Scientist: This site on a PqqD family protein from Bacillota mixes greasy and charged side chains across helices, a strand and loops. A nanobody has to cover the greasy parts without leaving polar groups buried and unpaired. Which side chains manage that?

The target sequence is: MYMLQFKPCRVIQSYKIEDNRAYIIGFNHVVELNSVSAVFWDMANGKNTVEQIIKRIVNVFDISDEDKVYDDICRLMEMLNQEGILIKNWDPLYKDKVGVLYEKNESL

The starting nanobody is: EVQLVESGGGLVQPGRSLTLSCAASGFSLSITNMGWYRQAPGKQRELVAAIKPGGTEYADSVKGRFTISRDNAKNSIYLQMNSLRPEDTALYYCAAKKSPFDLKYWGQGTQVTVSS

Colleague: Each candidate is compared with the baseline, meaning the best design so far. All structures and effects here come from computation, not from experiment. Numbering runs sequentially along each chain and follows no antibody scheme.

Scientist: Is D102H, in the binder's CDR3, tolerated without loss of affinity?

Colleague: No, predicted affinity drops. D102 only grazes target E32 and N34, and with histidine the binder has no reliable placement. Such light contacts do not explain the loss.

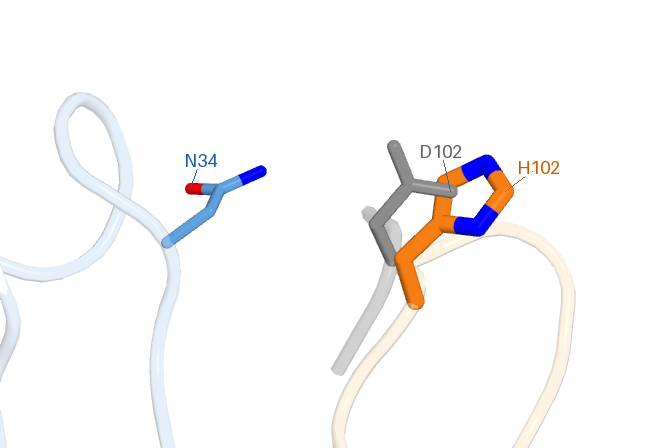
D102H is shown near target N34, with the old side chain gray, the new one orange and the target's residues blue. The close-ups each come from a single predicted structure, whose polar contacts are dashed; a bond that most other predictions lack is treated as absent in the text.

Scientist: Does Y105W, also in CDR3, tend to improve or spoil binding?

Colleague: It tends to improve it in the predictions, and becomes the baseline. Tyrosine rests against target V31 and E83; tryptophan keeps both and reaches target H29, plausibly because its larger ring covers more surface. In CDR1, binder S28 gains hydrogen bonds to target E83 and the backbone of Q82, and binder L29 meets Q82. Binder Q108 loses contact with target N28.

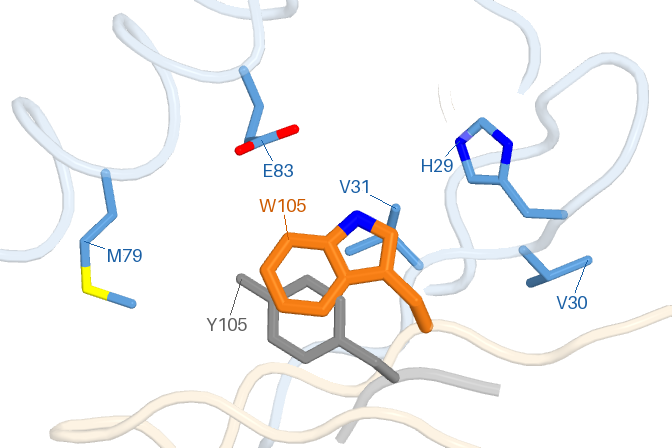
Y105W is shown with target H29, V30, V31, M79 and E83.

Scientist: Does F101Y+L103F weaken or strengthen the association?

Colleague: It weakens the modelled association greatly. In the baseline's CDR3, F101 lies against target D72 and L76 and hydrogen-bonds through its backbone to N34, while L103 sits on the target's hydrophobic L33, L76 and M79. The candidate has no dependable pose. Added bulk may crowd this patch, but the pair alone cannot assign blame.

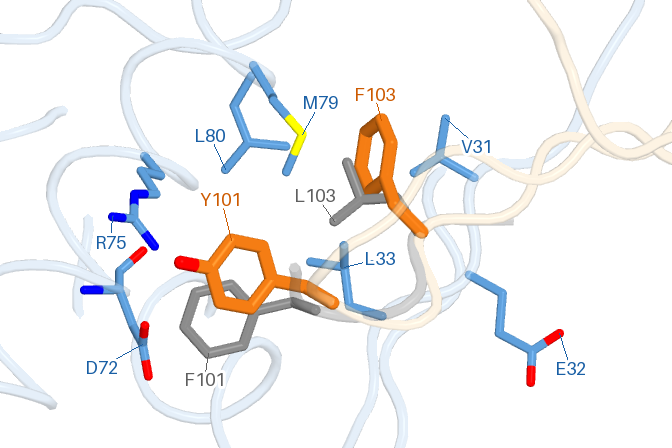
F101Y+L103F is shown with target residues including L33, D72, R75 and M79.

Scientist: Is binding worse or better with F27N in the binder's CDR1?

Colleague: Much worse, by prediction. Binder F27 only brushes target E83, yet with asparagine the complex is uncertain. Contacts do not account for that; perhaps the aromatic ring supports the binder's own loop.

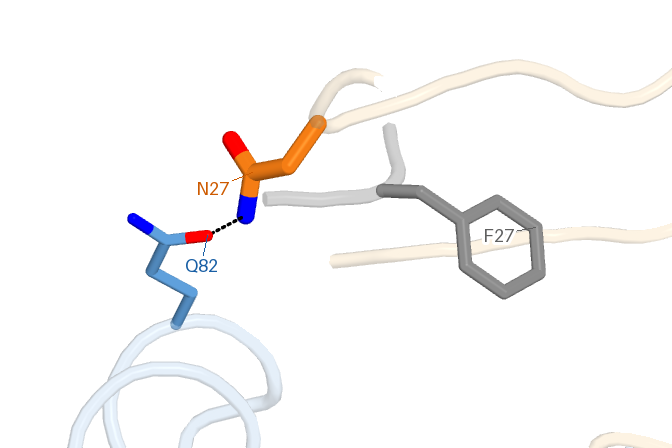
F27N is shown near target Q82, with the old binder laid onto the new pose.

Scientist: F27H+D102E: good idea or bad idea for binding?

Colleague: Bad idea; predicted binding drops sharply, and no clear arrangement emerges. Binder F27 and D102 make only glancing contact, with target E83 and E32 respectively. Histidine is more polar than phenylalanine, and glutamate could bring negative charge closer to E32, but neither effect is isolated.

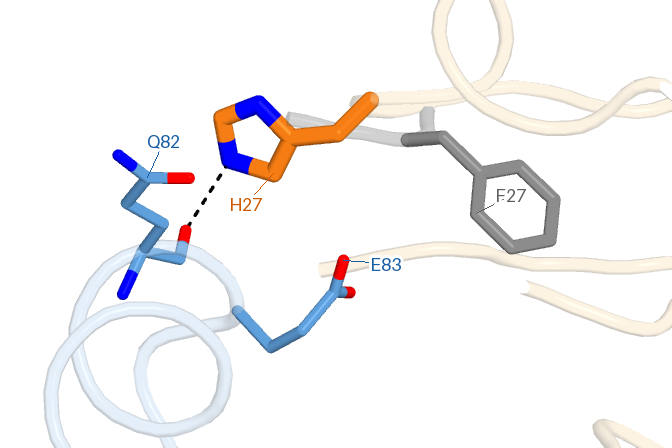
F27H is shown with target Q82 and E83.

Scientist: In the model, does F27G+F101Y tighten or loosen the complex?

Colleague: It loosens the modelled complex severely, leaving its geometry unresolved. Glycine removes the ring that skims target E83 and makes CDR1 more flexible, while tyrosine adds a hydroxyl to the ring lying on target D72 and L76. Either could contribute.

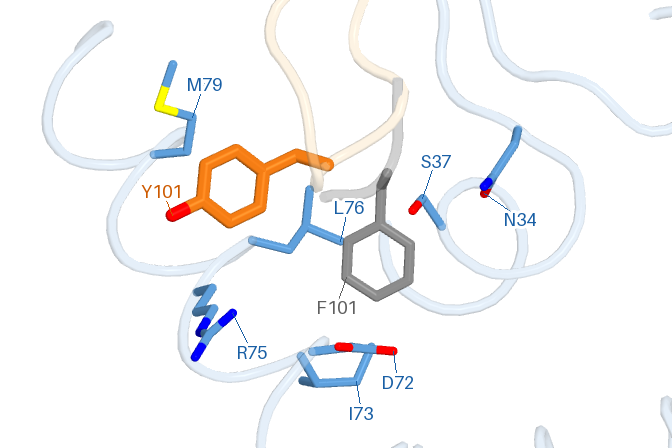
F101Y is shown with target N34, S37, D72, I73, R75, L76 and M79.

Scientist: Is F101Y alone tolerated without loss of affinity?

Colleague: No, computed affinity falls, though less than in either pair, which suggests that L103F and F27G each add harm in that company. Without a trustworthy pose, the fate of the hydrogen bond to target N34 is unknown. The hydroxyl may be costly to bury beside target L76.

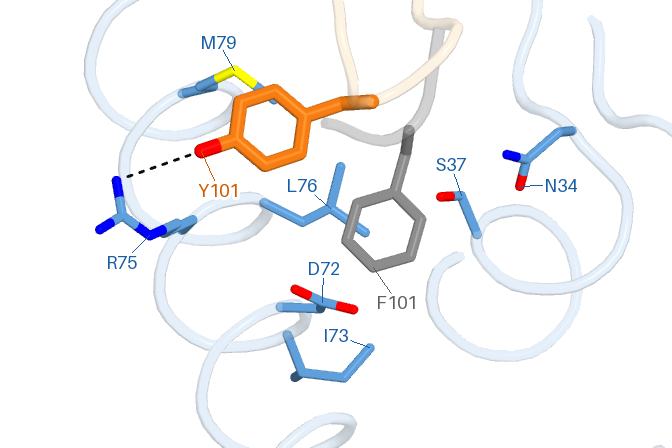
F101Y is shown among target residues including N34, D72 and L76.

Scientist: Does F101R tend to improve or spoil binding?

Colleague: It is predicted to spoil it badly. Arginine could in principle pair with target D72, but no convincing complex appears. The likely cost is trading a hydrophobic ring on target L76 for a charge that prefers water, with the target's positive R75 nearby.

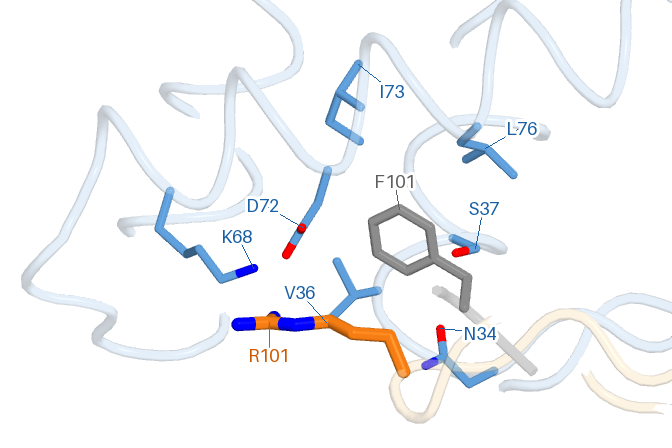
F101R is shown with target N34, V36, S37, K68, D72, I73 and L76.

Scientist: Does L103H weaken or strengthen the association?

Colleague: It weakens it greatly in the model. Leucine contacts target L33, L76 and M79, whereas the histidine candidate cannot be placed with confidence. Those greasy side chains presumably offer little to the polar nitrogens of its ring.

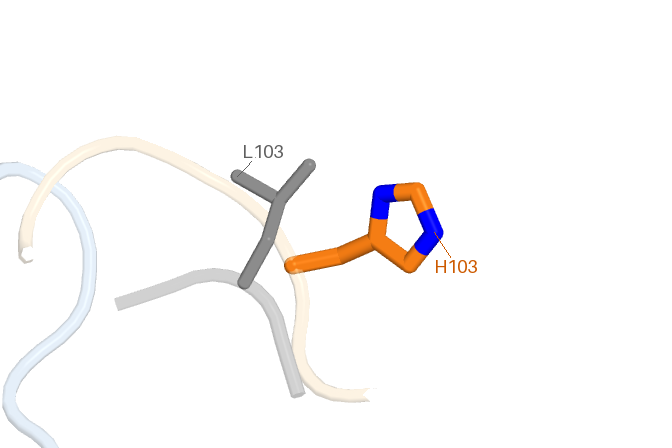
L103H is shown with the old binder laid onto the new pose and no target residue near enough to draw.

Scientist: Is binding worse or better with K104H in CDR3?

Colleague: Far worse, as computed. K104 pairs backbone to backbone with E32 in the target's strand and also leans against it. With histidine, the pose is in doubt. Histidine has the same backbone groups but is mostly neutral, so losing a positive charge beside E32 is a reasonable explanation.

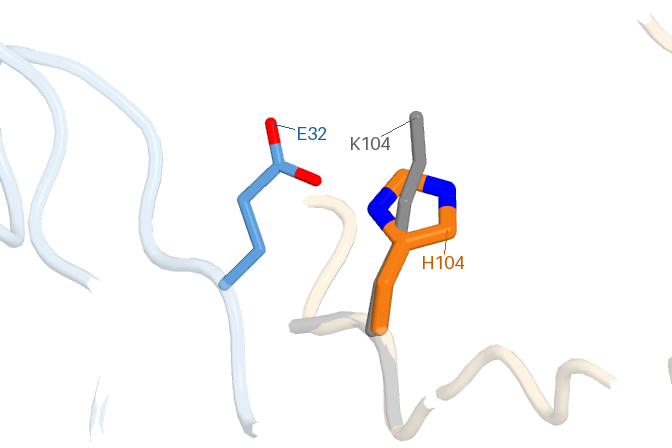
K104H is shown with target E32.

Scientist: And F101I: good idea or bad idea?

Colleague: Bad idea; expected binding drops, and the binder's position is unclear. Isoleucine is hydrophobic, but its short, branched chain may not cover target D72 and L76 as a flat ring does. Taken with tyrosine and arginine, this suggests that both shape and low polarity matter.

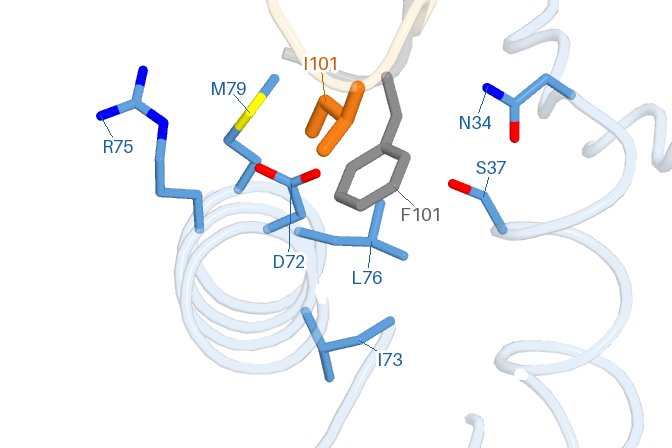
F101I is shown with target residues including N34, D72, I73 and L76.

Scientist: Does L103W+K104V tighten or loosen the modelled complex?

Colleague: It loosens the modelled complex a great deal, and no new contacts can be trusted. Tryptophan may be too large for leucine's place on target L33, L76 and M79, and valine removes the charge next to target E32. Their shares cannot be separated.

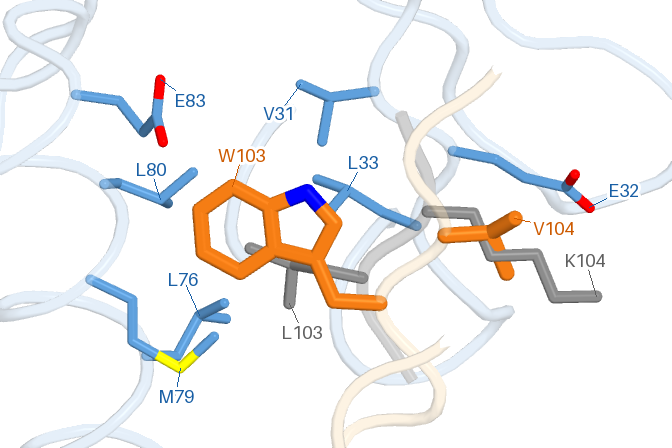
L103W+K104V is shown with target residues including E32, L33, L76 and M79.

Scientist: Is S99I, in CDR3, tolerated without loss of affinity?

Colleague: No, predicted affinity declines. Serine scarcely reaches target M79, and isoleucine yields no settled pose. The contacts give no clear reason, though a bulky, branched residue might disturb the loop's shape.

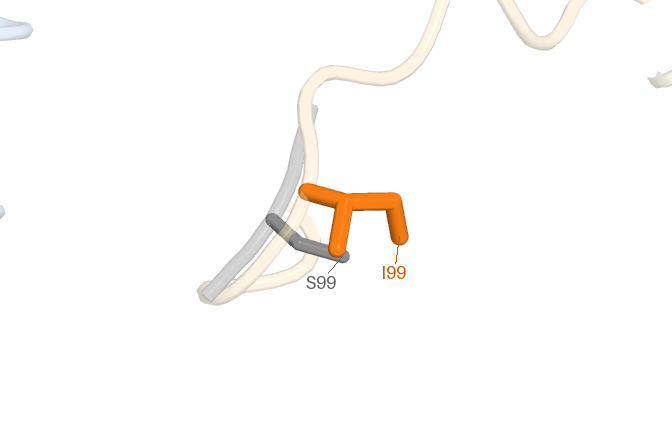
S99I is shown with no target residue close enough to draw.

Scientist: Does K98D, next along CDR3, tend to improve or spoil binding?

Colleague: It tends to spoil predicted binding severely. K98 lies against target M79, while the aspartate candidate has no credible placement. Aspartate lacks lysine's long hydrocarbon stem and reverses the charge facing a site that includes acidic D72 and E83. Both may matter.

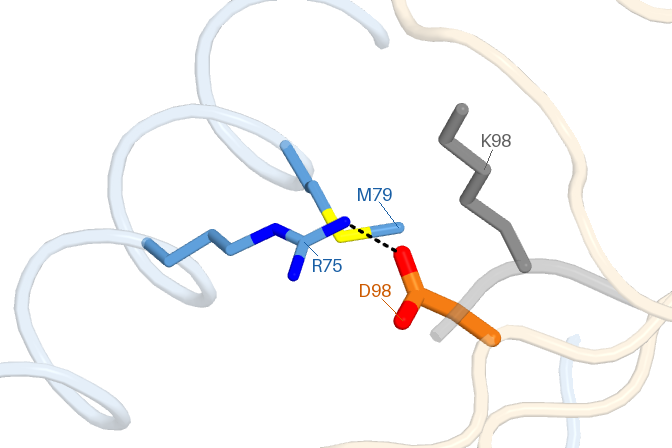
K98D is shown with target R75 and M79.

Scientist: Does L29V+P100G weaken or strengthen the association?

Colleague: It weakens the computed association and leaves the pose uncertain. In this baseline, binder L29 touches target M79, Q82 and E83, with a backbone hydrogen bond to E83, and P100 in CDR3 just skims M79. Valine shortens the reach and glycine frees the backbone, so either could be responsible.

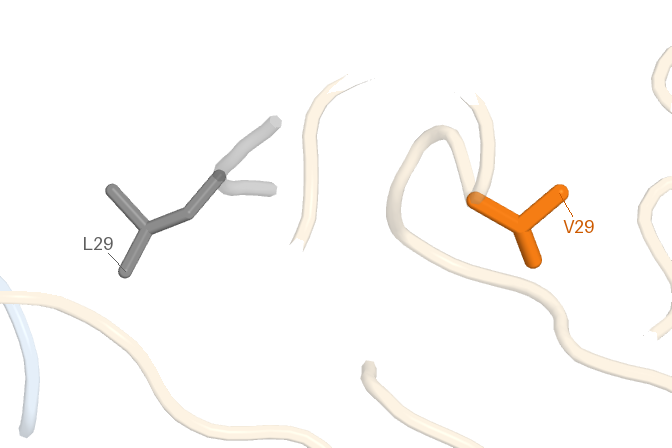
L29V is shown with the old binder laid onto the new pose and no target residue within drawing range.

Scientist: Is binding worse or better with S99P?

Colleague: Far better, by prediction, so it joins Y105W in the baseline. Proline, like serine, hardly touches target M79, and the contact changes lie elsewhere. Binder E1 now meets target H29, while binder V2 leaves H29 to rest on target E83 and hydrogen-bond to it through its backbone. Binder S28 loses its bonds to target Q82 and E83. Proline restricts the backbone, so it may hold CDR3 in a suitable shape in a way that serine and isoleucine do not.

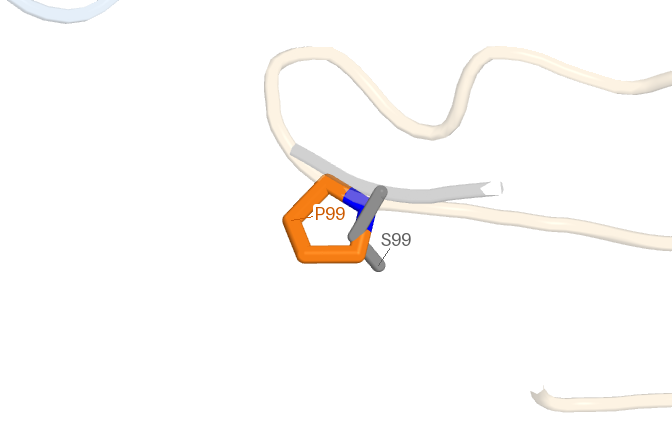
S99P is shown with no target residue close enough to draw.

Scientist: L29V+L103V: good idea or bad idea for binding?

Colleague: Good idea; predicted affinity rises, and both replacements are kept. Binder position 29 now has no steady target contact as either leucine or valine. L103 touches target V31, L33, L76 and M79, and V103 retains only L33 and M79. Meanwhile binder W105 gains contact with M79 as binder P100 loses it. A smaller residue at 103 may let its neighbours settle differently, but neither replacement can take the credit alone.

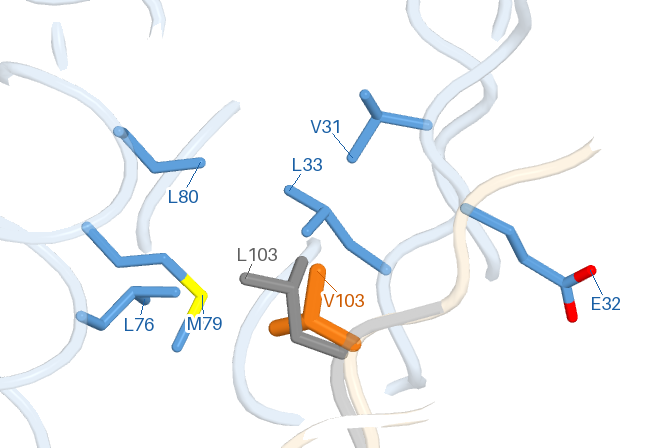
L103V is shown with target V31, E32, L33, L76, M79 and L80.

Scientist: Which design ranks best overall?

Colleague: The one carrying L29V+S99P+L103V+Y105W. It is predicted to bind far better than the start, and its interface is modelled with confidence.

Its sequence is: EVQLVESGGGLVQPGRSLTLSCAASGFSVSITNMGWYRQAPGKQRELVAAIKPGGTEYADSVKGRFTISRDNAKNSIYLQMNSLRPEDTALYYCAAKKPPFDVKWWGQGTQVTVSS

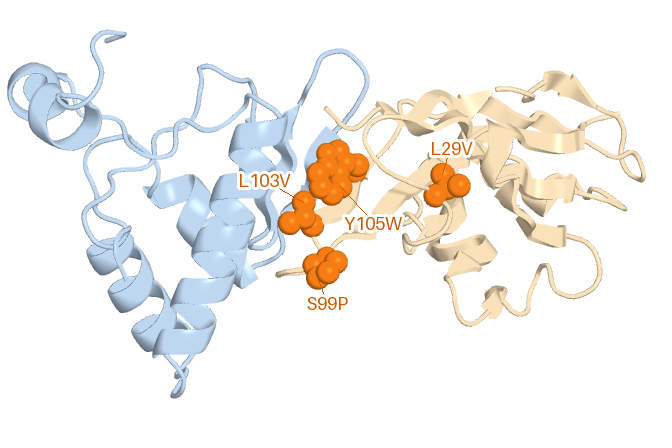
The whole final complex is shown with the target pale blue, the binder pale orange and the side chains that differ from the start as orange spheres.

Scientist: So what does this target want from a binder?

Colleague: The predictions favor a binder that pairs with the target's strand and covers the neighbouring helices with well-fitted hydrophobic groups. Binder K104 and framework W106 bond backbone to backbone with target E32 and V30 respectively, and W106 also hydrogen-bonds to E32. Lysine is preferred at 104, plausibly for its charge.

On the binder, position 101 does best with phenylalanine, which finally sits among target V36, S37, D72, I73 and L76. Position 103 suits a compact aliphatic side chain on target L33 and M79. Position 105 favors tryptophan, which spans target V31, M79 and E83 and hydrogen-bonds to E83. Proline is favored at 99, probably for loop shape, beside P100 on target D72 and R75. At the margins, binder E1, V2 and Q108 touch target H29, E83 and N28 respectively.

The predictions argue against tyrosine, arginine or isoleucine at binder 101, histidine and probably large rings at 103, histidine at 104, isoleucine at 99 and aspartate at 98. They also favor keeping binder F27 and D102: both make little contact with the target, yet every candidate that replaces either ranks lower.